Side-chain replacements in a minibinder against a bacterial TfoX/Sxy family protein

The starting design is a 67-residue minibinder of three helices, which lies against the strands and loops of a bacterial TfoX/Sxy family protein, mainly through its first and third helices. Every structure and binding outcome described here is computed, and none is measured.

Target sequence: MKKRSRPRRATGDRASPRQRQTGAPRADTLTPRLRSLLSGRHGIEERRMFGGTAFLLNGHMICGVQGDALVLRLGSEGAAAALEQPRTRPMDFTGKPLASMIYVDVAGYRQQADLRGWVEQAVRFARTLPPK

Starting binder sequence: MRVDPDEAHELLGEDAYDQPREAARIVERYVREFRRRIRRGRRLTARERRLLRLMEQFLREQRELAR

Co-folded model of the target and the binder:
């Protein structure tokens, strides 16, 4: 049998900067990105809700931020379909999943094209709702 | 007033976002009833405690927005 040598790691090198904070405090980069995607649209309102931010279109909640999660209102059919995709999860902050709303994790919205796609889906749903 | 956790769940979802003034009026009644139960020495379930915290947070935030 061949004898296997393990590659030896360099010893005594500089310590990895593991606890280097990734933002001190990490600026909420999601809220400004949503603001940018929605700015200039007629009927957009921004509101503080449940420790995060919510955006409304003509009085209907469309999307928001809770911690680092993207919140989306997609309606019950849209939410169910979206939950089949990676990086999505039920919005269950009340102790029970909301049927029309989901969370998307950072990896699911990191790319601007992905974030834009999610936001447009939420806008499409909101436009199916009666005007206020 | 009876407090139904499933009704509170629905209220704190879409209604809180879309109709915050109407939701706040109803939420205030729920908070008063939960606090009354606590004053009488009754325990809240874990879900009821979560709902109470969320409702109190919601009311605080609505007061800040009204300033």
């Amino acid at each position: 049998m061949k004898k296997r040598s393990r590659p030896r790691r360099a010893t005594g090198d500089r310590a990895s900067p593991r606890q280097r904070q990734t933002g001190a405090p990490r600026a909420d980069t999601l809220t400004p990105r949503l603001r940018s995607l929605l700015s200039g649209r007629h009927g957009i309102e921004e509101r503080r809700m449940f420790g995060g931010t919510a955006f409304l279109l003509n009085g209907h909640m469309i999307c928001g931020v809770q911690g680092d999660a993207l919140v989306l209102r997609l309606g019950s059919e849209g939410a169910a379909a979206a939950l089949e995709q990676p990086r999505t999860r039920p919005m269950d902050f009340t102790g029970k999943p909301l049927a029309s709303m989901i969370y998307v994790d950072v990896a699911g919205y990191r790319q601007q094209a992905d974030l834009r796609g999610w936001v447009e889906q939420a806008v499409r749903f909101a436009r199916t709702l009666p005007p206020k | 007033m009876r407090v139904d956790p499933d009704e509170a769940h629905e209220l704190l979802g879409e209604d809180a976002y879309d109709q915050p003034r109407e939701a706040a009026r109803i939420v205030e009644r729920y908070v008063r009833e939960f606090r009354r139960r606590i004053r009488r020495g009754r325990r809240l379930t874990a879900r009821e405690r979560r709902l109470l915290r969320l409702m109190e947070q919601f009311l605080r935030e609505q007061r800040e927005l009204a300033r």

The binder's Leu12, Ala16, Tyr17, Gln57, Phe58 and Glu61 gather around the target's Phe50. Its His9, Arg50, Leu51 and Leu54 meet a target loop at Thr94. Among the charged contacts, binder Glu14 and Asp18 pair with target Arg73, and binder Asp6 with target Lys96.

Trial 1. Leucine is put in place of the binder's Glu61, a third-helix residue that rests against target Arg48, Met49 and Phe50 and hydrogen-bonds to the backbone of Phe50 and Gly51. What this replacement is predicted to do to binding is weaken it greatly, and the starting design is kept. No reliable bound arrangement emerges for the variant. Leucine's side chain cannot form hydrogen bonds, so the loss of a polar anchor on the target's backbone is a likely cause.

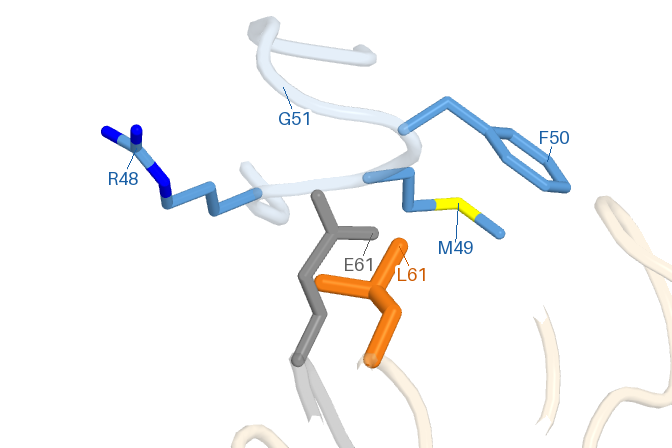
Leucine in place of Glu61 near target Arg48, Met49, Phe50 and Gly51, with the old side chain gray, the new one orange and the target's residues blue. Here and below, any dashes link polar atoms that lie close in one sampled model; some don't hold up in repeat predictions, and the text doesn't count them.

Trial 2. Valine is put in place of the binder's Ala8, which lies in the first helix and has no lasting contact with the target. Provided valine is present, the binder's hold is expected to tighten, and this becomes the best design so far. Val8 makes no lasting contact either. Elsewhere, binder Arg47 gains a hydrogen bond to the backbone of target Thr94, and binder Arg50 shifts its packing from Thr94 to Phe93. The effect seems indirect, perhaps through the way the binder's helices settle together.

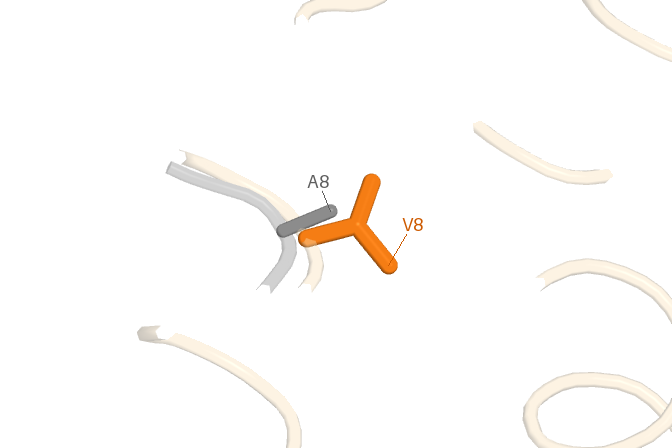
Valine in place of Ala8, with no target residue near enough to be drawn.

Trial 3. Glutamate is put in place of the binder's Tyr17, a first-helix residue that nestles among target Met49, Phe50, Ala54, Met61 and Met101 while its backbone hydrogen-bonds to target Arg47. Predicted binding, given this replacement, drops sharply, and Tyr17 stays. The variant cannot be placed on the target with confidence. The surrounding side chains are nonpolar, and probably accommodate a broad ring far more readily than a charge that must shed its water.

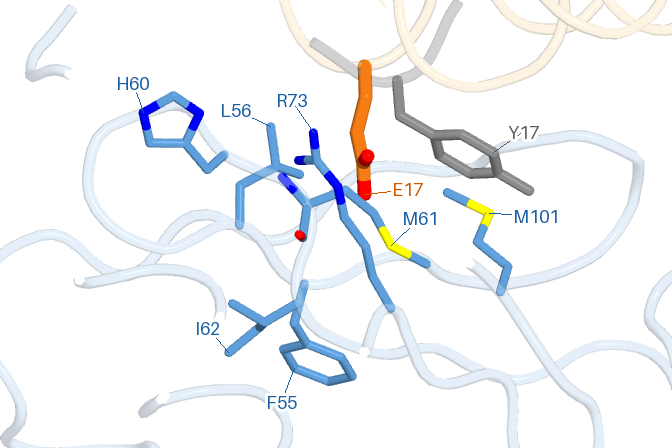
Glutamate in place of Tyr17, laid onto the earlier design's pose, near target residues including Leu56, His60, Met61, Arg73 and Met101.

Trial 4. Valine is put in place of the binder's Tyr17, and tyrosine in place of its Gln19. Tyr17 occupies the nonpolar pocket just described, while Gln19, in the loop after the first helix, only grazes target Lys132. After both replacements, the modelled binder holds on much more loosely than the best design so far, and neither is kept. Val17 reaches only Met49 and Met61 and lacks the backbone bond to target Arg47. Tyr19 lies against Lys132, and binder Arg50 no longer leans on target Phe93. An underfilled pocket is a plausible cause, although this trial cannot separate the two changes.

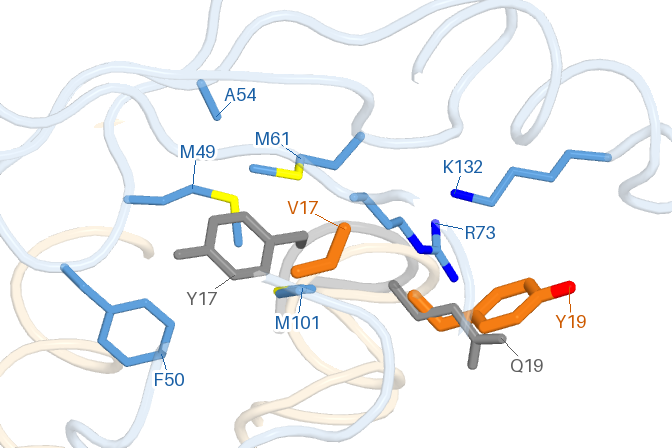
Valine in place of Tyr17 and tyrosine in place of Gln19, with target residues including Met49, Phe50, Met61, Met101 and Lys132.

Trial 5. Glycine is put in place of the binder's Gln19, the loop residue that brushes target Lys132. The glycine variant is predicted to be a far weaker binder than the best design so far and is set aside. It yields no dependable pose. So faint a contact hardly explains the loss, but glycine's flexibility may loosen the loop that adjoins the binder's Tyr17 and Asp18.

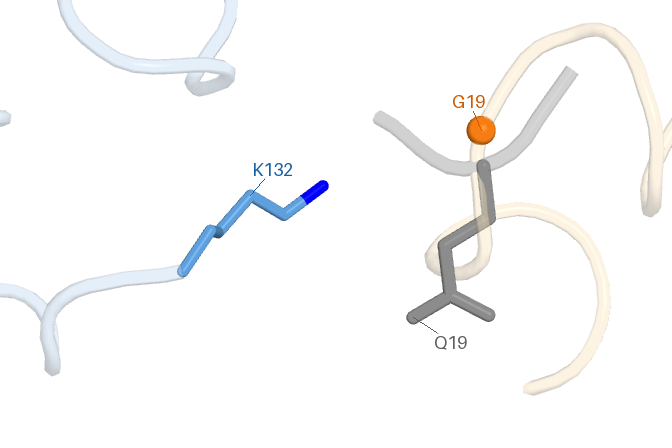
Glycine in place of Gln19, laid onto the earlier design's pose, beside target Lys132.

Trial 6. Tyrosine is put in place of the binder's Leu54, which reaches from the third helix to target Phe50, Phe93 and Thr94. The prediction flags a large loss of affinity, so Leu54 is retained. Tyr54 touches both phenylalanines but not Thr94, and binder Arg50 loses its packing and hydrogen bond with Phe93. New contacts from binder Asp6 and His9 to target Lys96, and from binder Arg47 to Thr94, do not compensate. The ring may be too bulky for this space, displacing the Thr94 loop.

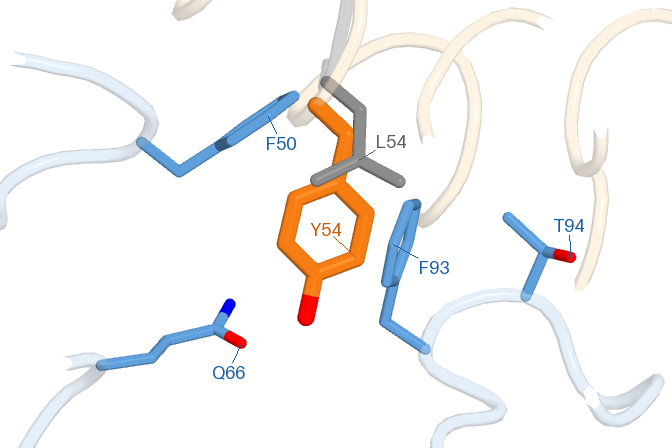
Tyrosine in place of Leu54, with target Phe50, Gln66, Phe93 and Thr94.

Trial 7. Leucine is put in place of the binder's Glu14, a first-helix residue that lies along target Arg73, forms a salt bridge with it and hydrogen-bonds to target Ser100. The computed effect on binding is to weaken it, and the replacement is dropped. Leu14 still touches Arg73 but makes neither polar interaction, and binder Arg50 moves its packing from Phe93 to Thr94. Nonpolar contact with the arginine appears to be a poor substitute for pairing with its charge.

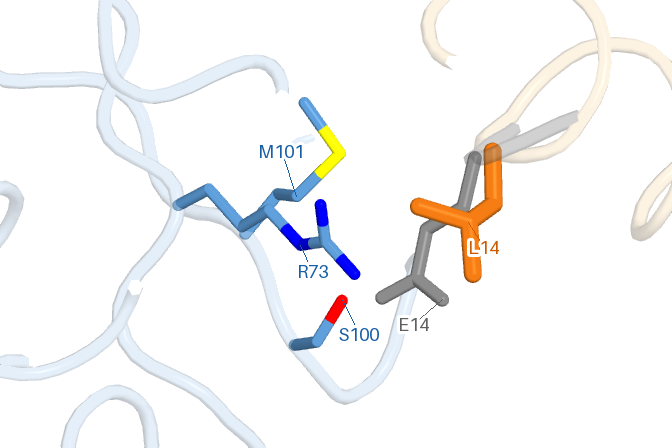
Leucine in place of Glu14, with target Arg73, Ser100 and Met101.

Trial 8. Arginine is put in place of the binder's Glu7 in the first helix, and proline in place of its Arg29 in the second. Neither original residue is in regular contact with the target. With both replacements present, the binder's hold is predicted to tighten, and the pair joins Val8 in the best design so far. The new residues also stay clear of the target, and the only contact change is that binder Arg50 stops resting on Phe93. The contacts do not explain the gain, and neither replacement can be credited alone.

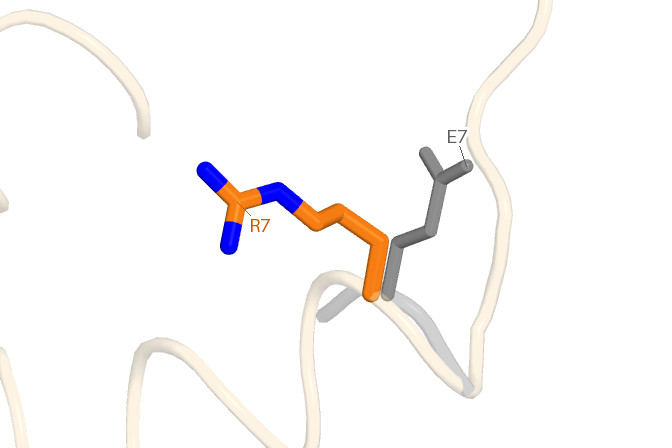
Arginine in place of Glu7, with no target residue close enough to appear.

Trial 9. Tyrosine is put in place of the binder's Gln19, this time alone. The glutamine still makes only glancing contact with target Lys132. Computed binding, given this replacement, rises, and Tyr19 is carried forward. The tyrosine settles against Lys132, and the neighbouring binder Asp18 gains a hydrogen bond to target His60. An aromatic ring offers a broad face to a lysine's long side chain, which may steady this edge of the interface. The result also points to Val17 as the likely liability in trial 4.

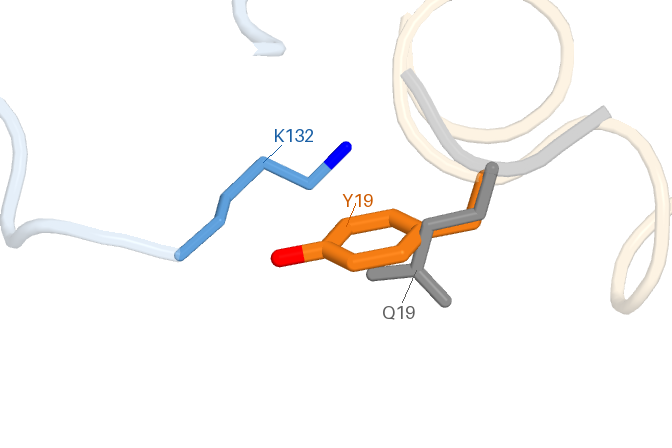
Tyrosine in place of Gln19, beside target Lys132.

Trial 10. Glutamate is put in place of the binder's Asp18, at the end of the first helix. The aspartate forms a salt bridge with target Arg73 and hydrogen-bonds to His60 and the backbone of Met61, while its own backbone bonds to Lys132. After this replacement, the modelled binder holds on about as tightly as the best design so far, which keeps Asp18. Glu18 preserves these interactions and adds packing and a salt bridge with Lys132, and binder Tyr17 gains a hydrogen bond to target Gln66. Either acid seems to fit, with the added contacts perhaps offset by the cost of ordering a longer side chain.

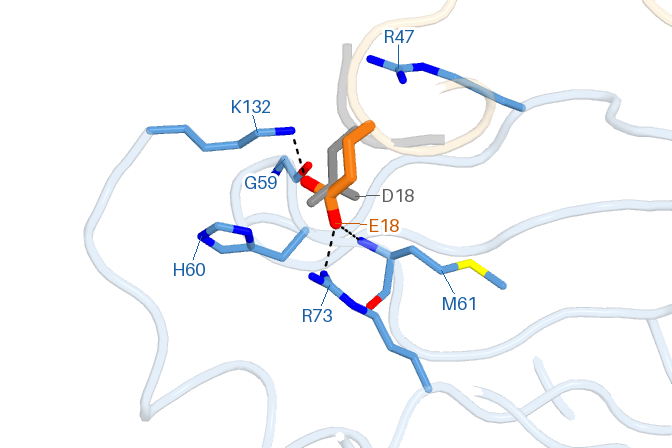
Glutamate in place of Asp18, with target residues including His60, Met61, Arg73 and Lys132.

Trial 11. Leucine is put in place of the binder's Pro5, and proline in place of its Glu14, both in the first helix. Pro5 has no persistent target contact, whereas Glu14 bonds to target Arg73 and Ser100. This variant is expected to be a weaker binder than the best design so far and is not kept. Leu5 remains off the interface, Pro14 touches Arg73 and Met101 without the polar bonds, and binder His9 gains a hydrogen bond to the backbone of target Pro97. Losing the acid may matter here as in trial 7, though proline could also strain the helix and Leu5 may contribute.

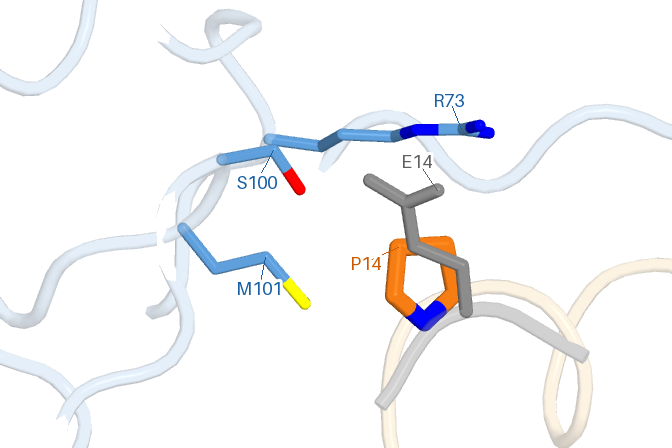
Proline in place of Glu14, with target Arg73, Ser100 and Met101.

Trial 12. Serine is put in place of the binder's Gly13, a first-helix residue that just skims target Leu98 and Met101. The model signals a loss of affinity, and Gly13 stays. Ser13 presses against Leu98, while binder Arg50 loses its hydrogen bond to the backbone of target Phe93. The helix may approach too closely here to leave room for even a small polar side chain.

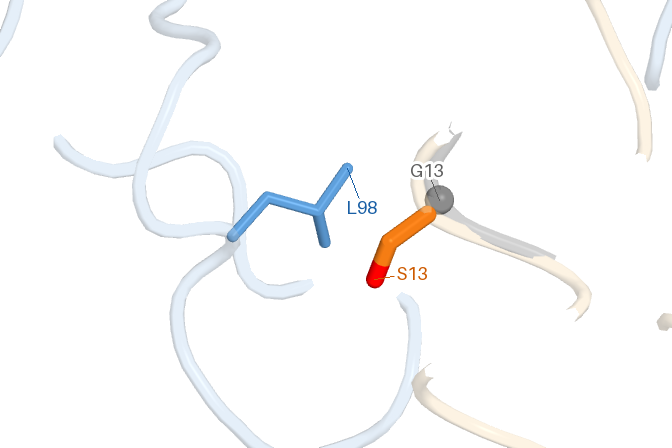
Serine in place of Gly13, beside target Leu98.

Trial 13. Methionine is put in place of the binder's Tyr17, the residue seated among target Met49, Phe50, Ala54, Met61 and Met101. What this does to predicted binding is weaken it, so tyrosine remains. Met17 keeps contact with the methionines but loses Phe50, Ala54 and the backbone bond to target Arg47, and binder Phe58 parts from Met49. Taken with the glutamate and valine variants, this suggests that the pocket needs the breadth of a ring as well as nonpolar character.

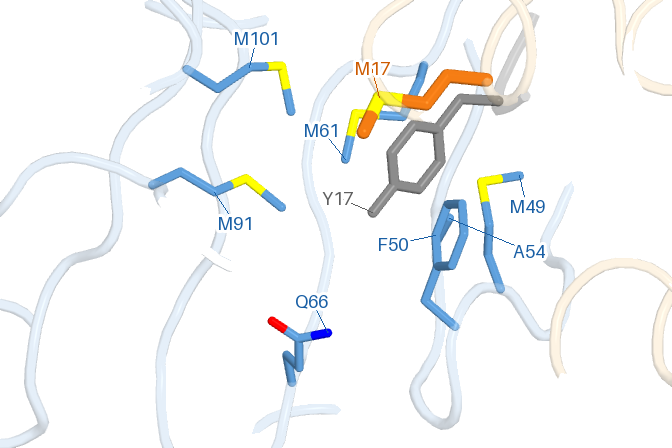
Methionine in place of Tyr17, with target residues including Met49, Phe50, Ala54, Met61 and Met101.

Trial 14. Valine is put in place of the binder's Leu51, which sits in the third helix against target Thr94. With valine present, the binder's hold is expected to loosen, and the replacement is discarded. Val51 still touches Thr94, so the contacts give no clear reason. Valine is shorter and, being branched next to the backbone, less suited to a helix, and either property could matter.

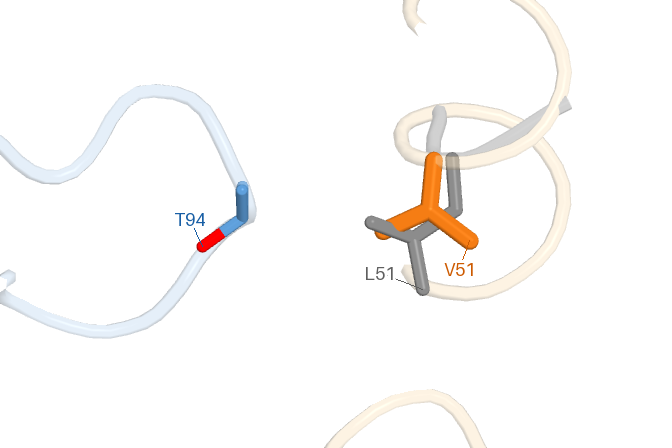
Valine in place of Leu51, beside target Thr94.

Trial 15. Alanine is put in place of the same binder residue, Leu51, the neighbour of target Thr94. Modelled binding, given alanine, falls steeply, and Leu51 is again retained. Ala51 makes no lasting target contact, and binder Leu54 loses touch with target Phe50. Alanine suits helices well, so the decline from leucine through valine to alanine suggests that bulk is needed here, both to reach Thr94 and to support nearby packing.

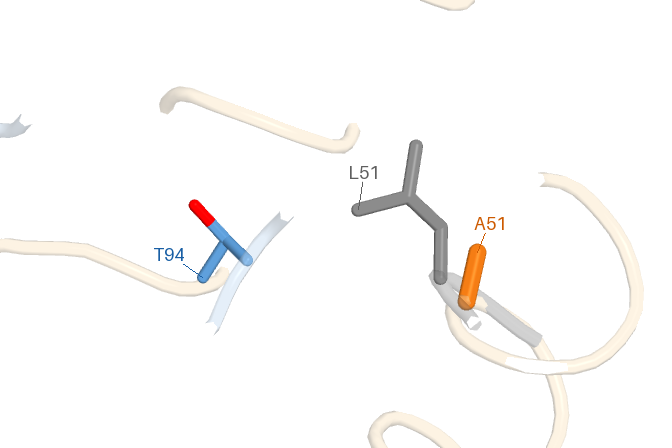
Alanine in place of Leu51, beside target Thr94.

Trial 16. Threonine is put in place of the binder's Leu12, and isoleucine in place of its Leu51. Leu12, in the first helix, spans target Phe50 and Thr94, while Leu51 meets Thr94 from the third. After both replacements, the binder is predicted to hold on far more loosely than the best design so far, and neither is adopted. Ile51 keeps its contact, but Thr12 reaches only Phe50, and binder Leu54 also loses Thr94. Binder His9 gains a hydrogen bond to the backbone of target Lys96, and binder Gln57 gains contact with Gly51. Thinner nonpolar packing around Thr94 is a plausible cause, but it cannot be assigned to either replacement alone.

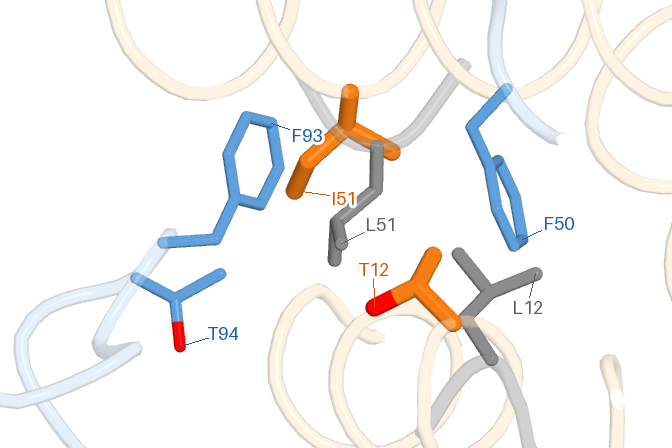
Threonine in place of Leu12 and isoleucine in place of Leu51, with target Phe50, Phe93 and Thr94.

The best design overall is the one from trial 9, carrying Arg7, Val8, Tyr19 and Pro29. It is predicted to bind far better than the starting design, and its interface is modelled with confidence.

Final binder sequence: MRVDPDRVHELLGEDAYDYPREAARIVEPYVREFRRRIRRGRRLTARERRLLRLMEQFLREQRELAR

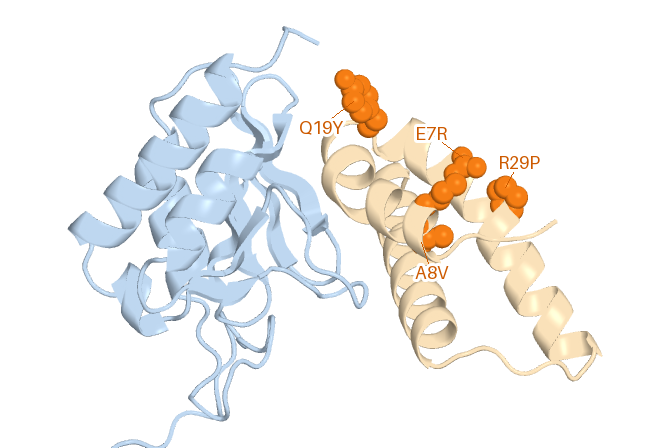
The whole final complex, with the target pale blue, the binder pale orange and the side chains that differ from the start shown as orange spheres.

The predictions favor a binder that covers this target's nonpolar surface closely and meets the polar groups around it. At binder position 17 they favor tyrosine, filling the pocket of target Met49, Phe50, Ala54, Met61 and Met101. Around target Phe50, Phe93 and Thr94 they favor leucines at binder positions 51 and 54 and, less certainly, 12. The preferred polar anchors are binder Glu61 on the backbone of target Phe50 and Gly51, Glu14 at target Arg73 and Ser100, and either acid at position 18 facing target His60 and Arg73. Tyrosine at binder position 19 is favored against target Lys132. Val8 and the pairing of Arg7 with Pro29 improve predicted binding without lasting target contact, for reasons that remain uncertain.

The predictions disfavor a charged or smaller side chain at binder position 17, shorter ones at 51, and tyrosine's bulk at 54. They likewise argue against nonpolar substitutes for the acids at 14 and 61, serine at 13, and glycine in the loop at 19.